Side-chain changes in a minibinder against a DUF2442 domain-containing protein from Hoeflea

Target sequence: MTDSFPLVDVISARPREGQVLSLTFSTGEIGEISLAKMIETGGPMVEPLRDPAVFAQVFVELGAPAWPHGFDLDAIALYIDMRDRGLLRKPAA

Starting binder, 89 residues: SRPYRERLRRIKERLARYDPESADFDEDYSLMRKAISILIQEEGGGDPELLDARRRLTFYRLSGEYMPDEEIEEIIEILMVKMERFLRQ

Modelled complex:
Amino acid sequence: MTDSFPLVDVISARPREGQVLSLTFSTGEIGEISLAKMIETGGPMVEPLRDPAVFAQVFVELGAPAWPHGFDLDAIALYIDMRDRGLLRKPAA
Amino acid sequence: SRPYRERLRRIKERLARYDPESADFDEDYSLMRKAISILIQEEGGGDPELLDARRRLTFYRLSGEYMPDEEIEEIIEILMVKMERFLRQ
């Protein structure tokens, strides 16, 4: 019942067109994910991300993608979601 | 020696004003996650209450459900005690 989730951090987060983040995880895995659905249906903390200029201000803080107004993503949940959807790849060694 | 002290003080102040009738879950979620992350990093990993709180937040984020108000209040109580202890140092 202890830690059933992988211990991962986001190392880098880069904004792309269409509300997409390009992510690198501490596992060495990389991938892209669209946040469009989340932004479409999210509440007041997510609403500012509808502005492309605000979306582009993403940075990494405490191992997670974050924005200056205080919203952030759960790096472990993000990793699990991307892994389960087949959005992750590992660059050649 | 504590680069996150001022950040944690601000988080503590905002979580102290938690009101389930006017709460924004995304805001509260982010504040709780940040506090947990700072505390784990600055006081060393292994505090079972912090690890459990982190797991519970991730579970609700993965399920897509909002965490019940009572569970949010429980986590905030745990965090308030630990943040106060950290800031006293």

The site on this DUF2442 protein consists largely of loops and mixes hydrophobic with acidic side chains. Binder helix 2 lies across target M45, F71, D72, D74 and L62, helix 3 covers target F5, I76, A77 and I80, and helix 1 reaches target E61 and L62. Both chains have a leucine at position 62. All structures and binding effects here, however plausible, are computed rather than measured. Each variant is made from the best design so far, called the parent, and compared with it.

1. The S30E variant is predicted to associate with the target far less readily than the parent. Binder S30, in helix 2, hydrogen bonds to the backbone and side chain of target D72, and with glutamate no reliable binding mode emerges. A longer, negatively charged side chain probably both crowds and repels the aspartate.

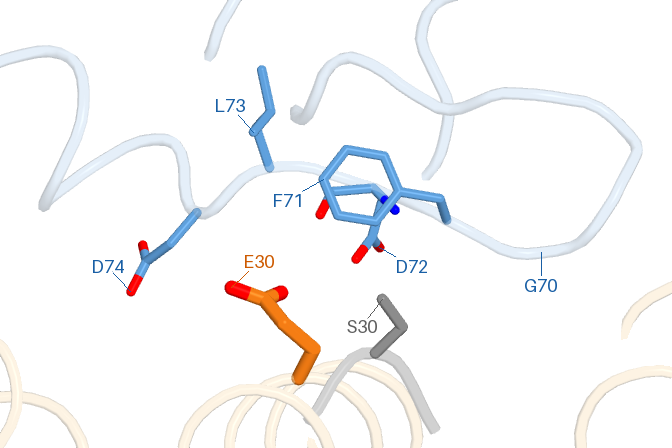
S30E beside target F71, D72 and D74, with the old side chain gray, the new one orange and target residues blue. Here and below, any dashes link polar atoms that lie close in one sampled model; the discussion ignores those that don't recur across predictions.

2. S30K is a large predicted regression from the parent. Lysine could in principle pair with target D72, yet the binder again cannot be placed with confidence. Since both charges fail, the likely requirement is serine's small size and short hydrogen-bonding reach.

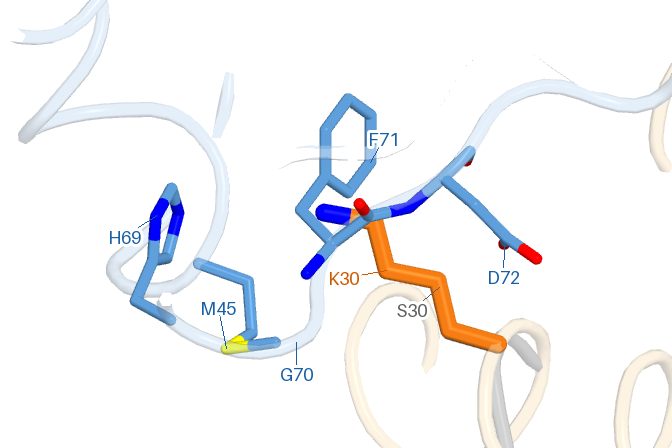
S30K laid onto the parent's pose, near target M45, F71 and D72.

3. Carrying D26S/R33W/L62F, the modelled complex appears far less stable. In the parent, binder D26 rests on target M45, V46 and F71, binder R33 forms a salt bridge with target D74, and binder L62 meets target F5, A77 and I80. The variant has no dependable pose. Lost charge pairing or added aromatic bulk could be responsible, but the changes cannot be separated.

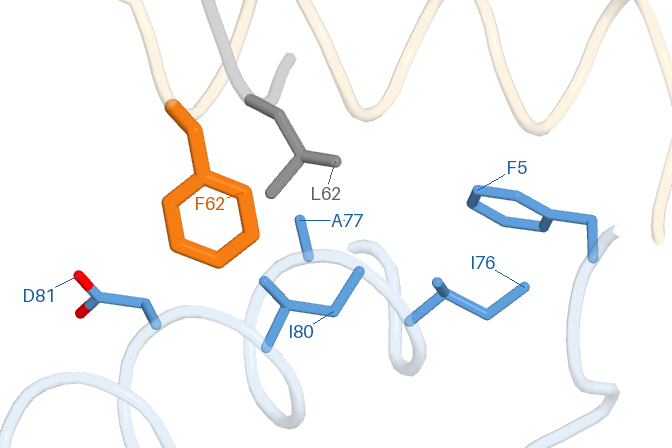
Binder L62F with target F5, A77 and I80.

4. The Y4R/R33Q mutant is expected to bind far less avidly. Binder Y4 lies against target L62, whereas arginine there finds no lasting partner, and binder Q33 only grazes target D72 in place of the salt bridge to D74. The binder shifts: its R54 now pairs with target D74, but its S30 loses the hydrogen bond to the D72 backbone and its D26 leaves target F71. The replacement salt bridge apparently cannot make up for the disturbance along helix 2.

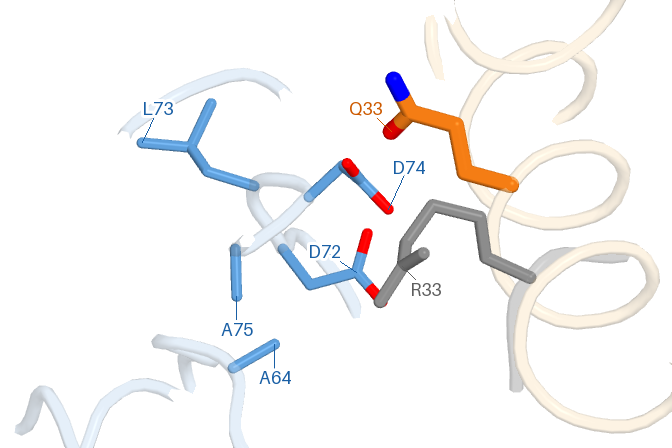
R33Q with target D72, L73 and D74.

5. With S37A/R54K, predicted binding improves greatly, and this variant becomes the parent. Binder A37 sits against target L62 as the serine did, but alanine is better suited to both a helix and a nonpolar neighbour. In helix 3, R54 only brushes target L7, while K54 lies against target F5, plausibly through its methylene groups. Binder R33 also moves from target D74 to D72 and the backbone of E61 and L62, although binder D24 and R61 lose contacts. Either change, or both, may account for the gain.

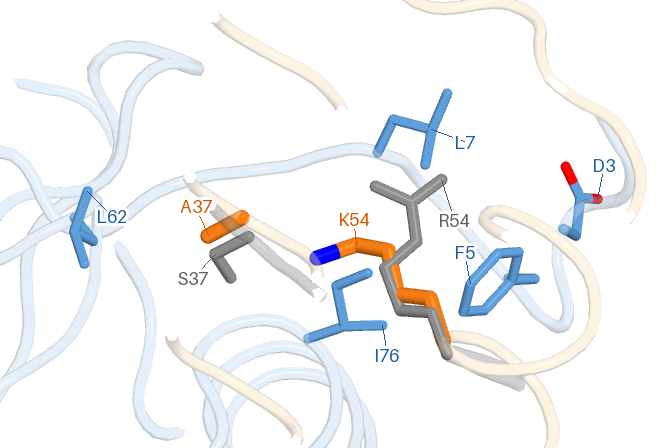
R54K and S37A with target F5, L7 and L62.

6. The E27K/R55Q variant is predicted to bind much worse. Binder E27 rests on target M45, which lysine scarcely reaches. Binder Q55 keeps the arginine's contact with target F5, hydrogen bonds to its backbone and also meets target S4. Meanwhile binder D26 comes off M45 and S30 loses its bond to the target D72 backbone, so losses along helix 2 may outweigh the gains near F5.

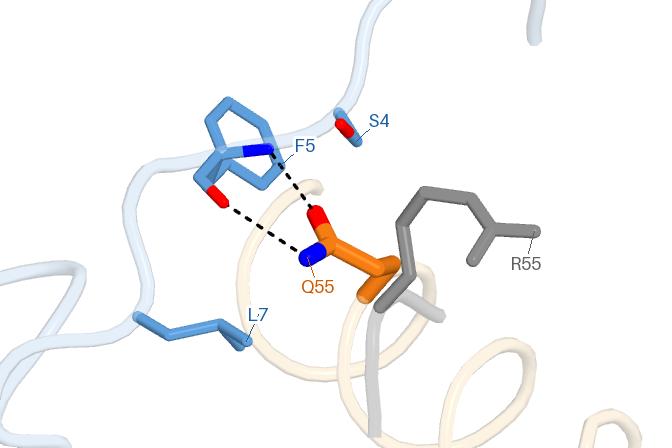
R55Q with target S4, F5 and L7.

7. R33I/K34H/R55V is a severe computed regression. In the parent, binder R33 pairs with target D72 and bonds to the backbone of E61 and L62, binder K34 lies on target L62 and bonds to the G70 backbone, and binder R55 covers target F5. No credible pose remains, perhaps because the shorter replacements lack both the reach and the positive charge that suit this acidic site.

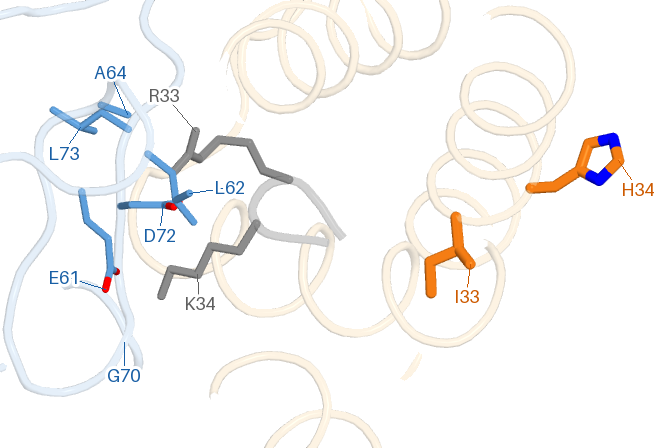
K34H and R33I laid onto the parent's pose, near target E61, L62, G70 and D72.

8. Carrying D24R, the modelled complex appears less stable. Binder D24, in a loop, lightly touches target P44 and M45, and arginine makes no persistent contact. Binder R61 regains target A77, while R33 loses its bond to the target E61 backbone. The aspartate may help stabilize the start of helix 2, where negative charge is generally favorable.

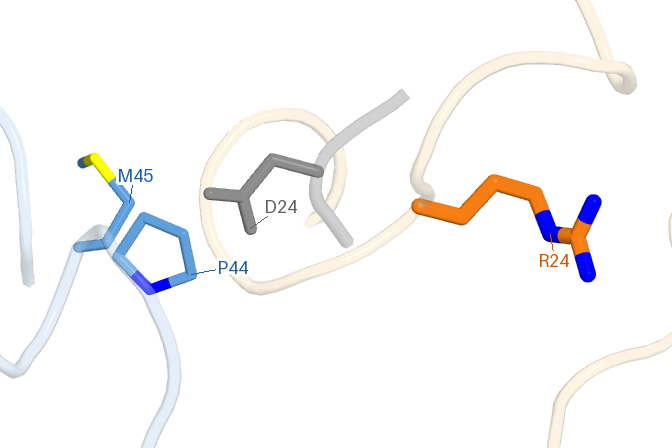
D24R with target P44 and M45.

9. The S30H/L62I mutant is expected to bind far less avidly. Binder H30 leans on target M45 and F71 instead of hydrogen bonding to D72, and binder D26 and E27 both lose M45. Binder I62 retains target A77 and I80 and adds F5. Given the other results at position 30, histidine is the likelier cause, although this variant does not isolate it.

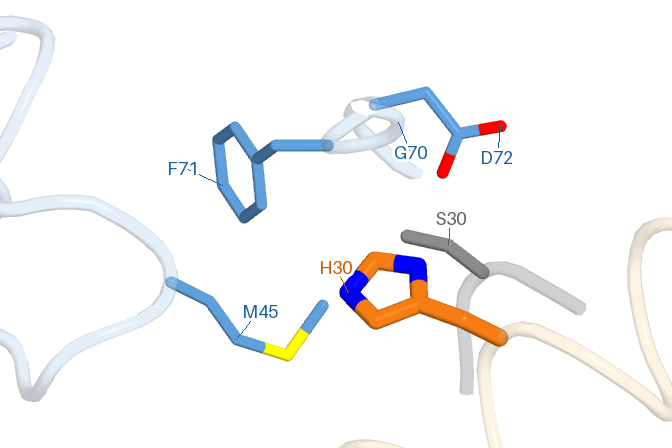
S30H with target M45, F71 and D72.

10. With A53V/K54R, predicted binding worsens greatly. Binder position 53 makes no sustained target contact as either residue, while restoring arginine at 54 trades packing on target F5 for glancing contact with L7 and I76. This suggests that lysine contributes to the gain in variant 5, though valine, a poorer helix former than alanine, may carry a cost of its own.

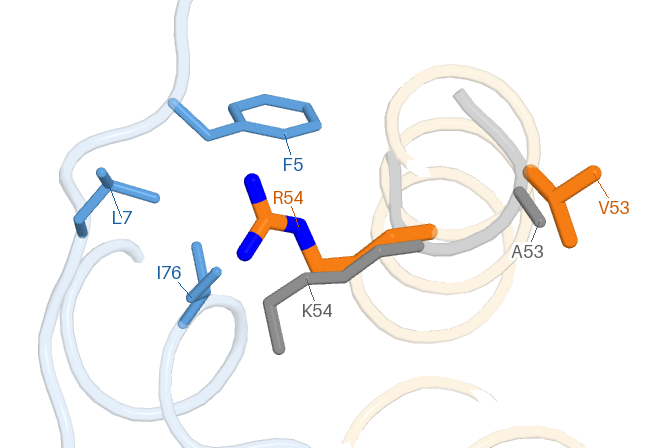
K54R and A53V with target F5, L7 and I76.

11. The R7M/L51Y variant is predicted to bind much worse. Methionine cannot preserve the salt bridge between binder R7 and target E61, and tyrosine adds bulk where binder L51 only skims target F5. The binder's placement becomes uncertain. Loss of the charged anchor on helix 1 is a plausible cause, but the tyrosine may also contribute.

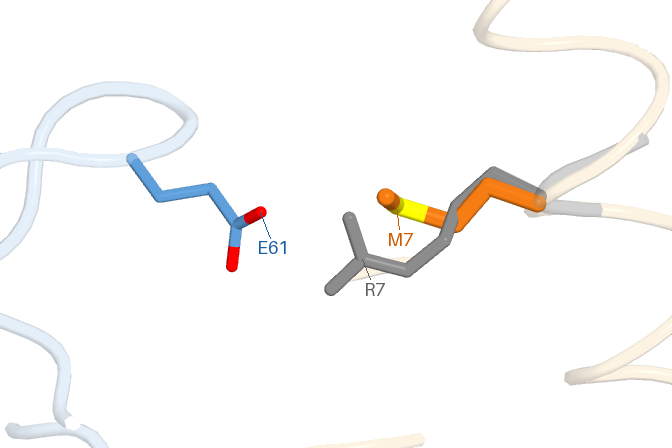
R7M laid onto the parent's pose, near target E61.

12. K54W/R55I is a large predicted step back from the parent. Binder K54 and R55 both lie against target F5, and their replacements yield no trustworthy pose. Greater hydrophobicity seems insufficient beside this ring, where flexible chains may fit better than a bulky indole and a branched isoleucine.

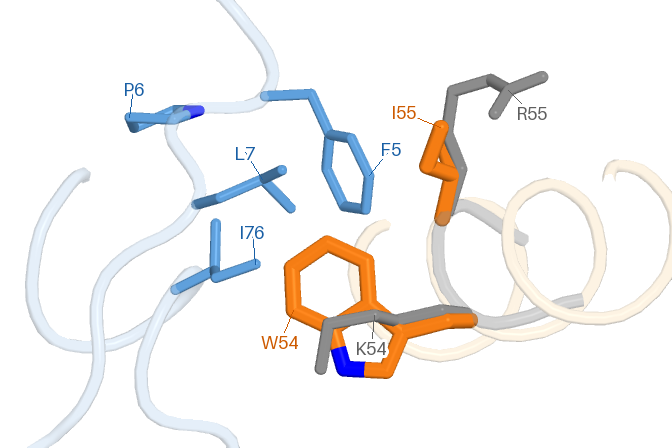
K54W and R55I laid onto the parent's pose, near target F5, L7 and I76.

13. Carrying R33K/L57N, the modelled complex appears far less stable, and its geometry is unresolved. Lysine keeps the charge of binder R33 but lacks the guanidinium group that can engage target D72 and the nearby backbone together. Binder L57 hardly reaches target D74, yet asparagine could weaken helix 3, so the loss cannot be assigned to position 33 alone.

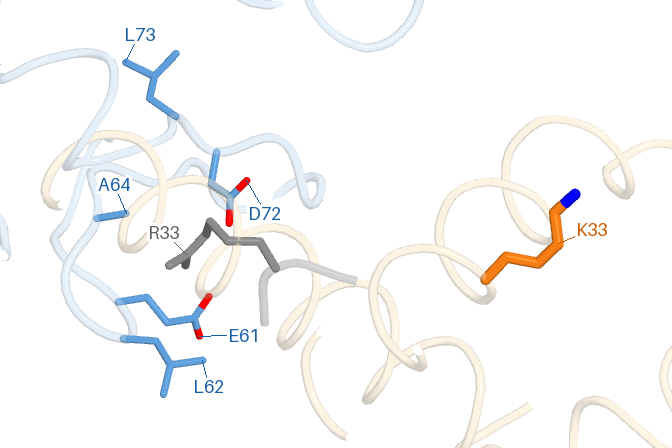
R33K laid onto the parent's pose, near target E61, L62 and D72.

14. The F25Y mutant is expected to bind more avidly and becomes the parent. Neither ring at this position in binder helix 2 has a lasting contact with the target, so the contacts do not explain the improvement.

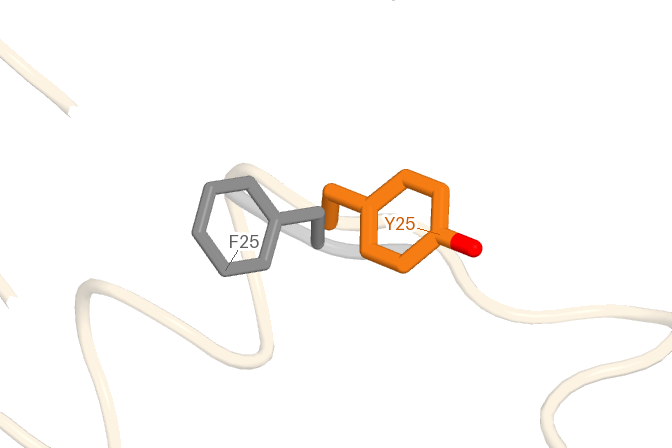
F25Y, with no target residue close enough to be drawn.

15. With E13A/Y29A/Q41R, predicted binding improves, and all three changes are carried forward. Binder Q41 only grazes target L62, whereas R41 lies against it, hydrogen bonds to its backbone and forms a salt bridge with target D9. Binder K34 exchanges a salt bridge with target D72 for packing against it. Binder positions 13 and 29 have no steady partner in either parent or variant, which makes R41 the likeliest contributor, though it is not tested alone.

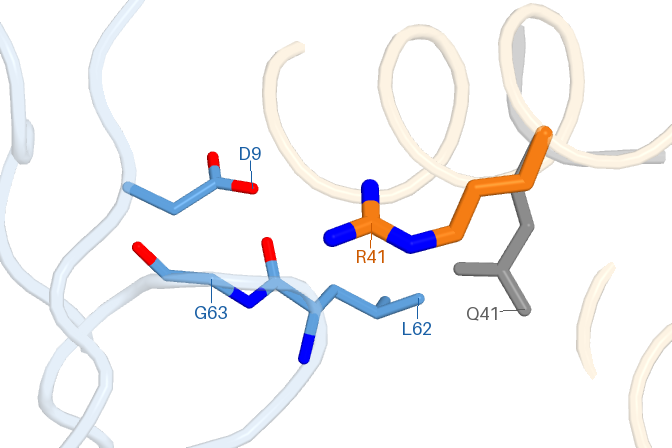
Q41R with target D9, L62 and G63.

16. The R55V variant is predicted to bind much worse. Binder R55 rests on target F5, and this single change leaves no reliable pose. Valine is probably too short to cover the ring and is also less favorable in a helix. The result agrees with the losses in the combined variants carrying glutamine, valine or isoleucine here.

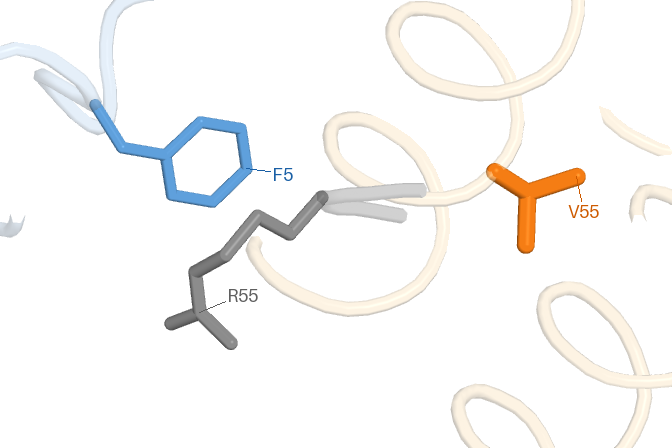
R55V laid onto the parent's pose, near target F5.

17. K34L/L62A is a severe computed regression, with no well-defined complex. Leucine cannot reproduce the hydrogen bond from binder K34 to the target G70 backbone, even if it could still pack on target L62. Alanine removes most of the side chain with which binder L62 covers target A77 and I80. Either loss could be decisive.

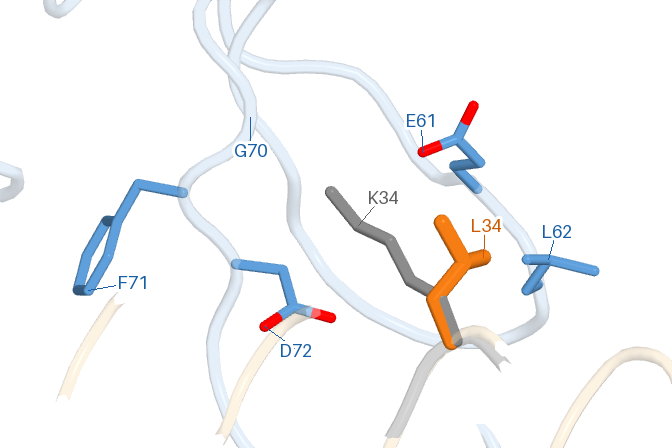
K34L laid onto the parent's pose, near target L62, G70 and D72.

18. Carrying K54F/T58Y/R61K, the modelled complex appears far less stable. Binder T58 nestles among target F5, I76 and A77 and hydrogen bonds to D74, flanked by binder K54 on F5 and binder R61 on A77. The variant cannot be confidently positioned. Tyrosine is probably too large for the threonine's space, although the flanking changes may add to the loss.

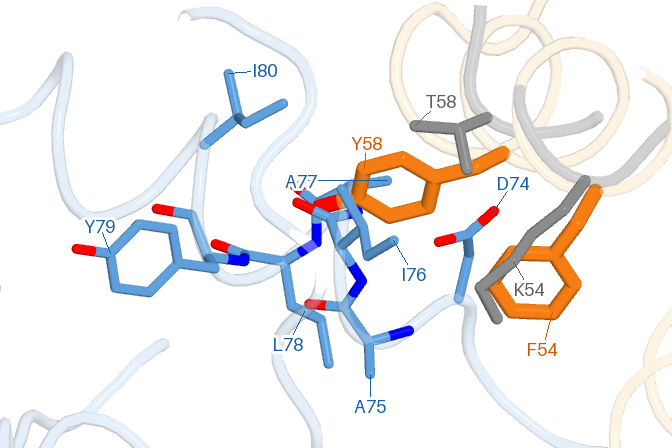
T58Y and K54F laid onto the parent's pose, near target D74, I76 and A77.

The best design is variant 15, which carries E13A/F25Y/Y29A/S37A/Q41R/R54K. Its interface is confidently modelled, and it is predicted to bind far better than the starting design.

Final binder sequence: SRPYRERLRRIKARLARYDPESADYDEDASLMRKAIAILIREEGGGDPELLDAKRRLTFYRLSGEYMPDEEIEEIIEILMVKMERFLRQ

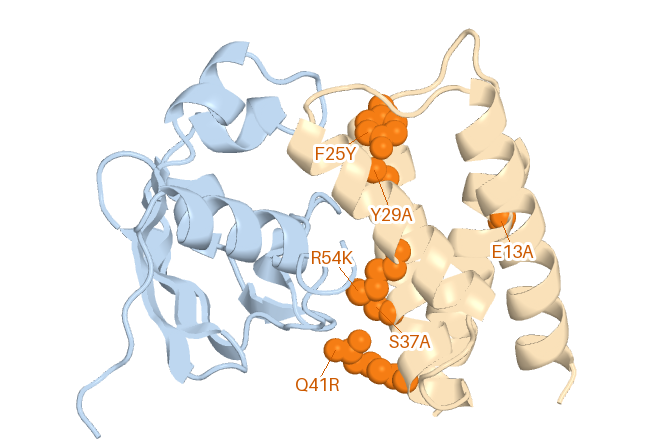
The final complex, with the target pale blue, the binder pale orange and the side chains that differ from the start as orange spheres.

The predictions favor a binder whose helix 2 meets the target loops with small side chains at close quarters and long basic ones around them. Serine at binder position 30 bonds to target D72, R33 pairs with the same aspartate, and K34 reaches the target G70 backbone. Target L62 is surrounded by binder Y4, K34, A37, I38 and R41, while binder D26 and E27 cover target M45. Arginines at binder positions 7 and 41 supply salt bridges to target E61 and D9. On binder helix 3, the favored arrangement is flexible K54 and R55 against target F5, a compact T58 bonded to target D74, R61 on target A77, and leucine at 62 over target A77 and I80. Tyrosine is preferred to phenylalanine at binder position 25, for reasons the contacts do not reveal.

The predictions argue most directly against a large or charged residue at binder position 30, valine at 55 and arginine at 24, each tested alone. With less certainty, because the changes come in combination, they also disfavor replacing binder R7, R33, K34 or K54, enlarging T58 and truncating L62.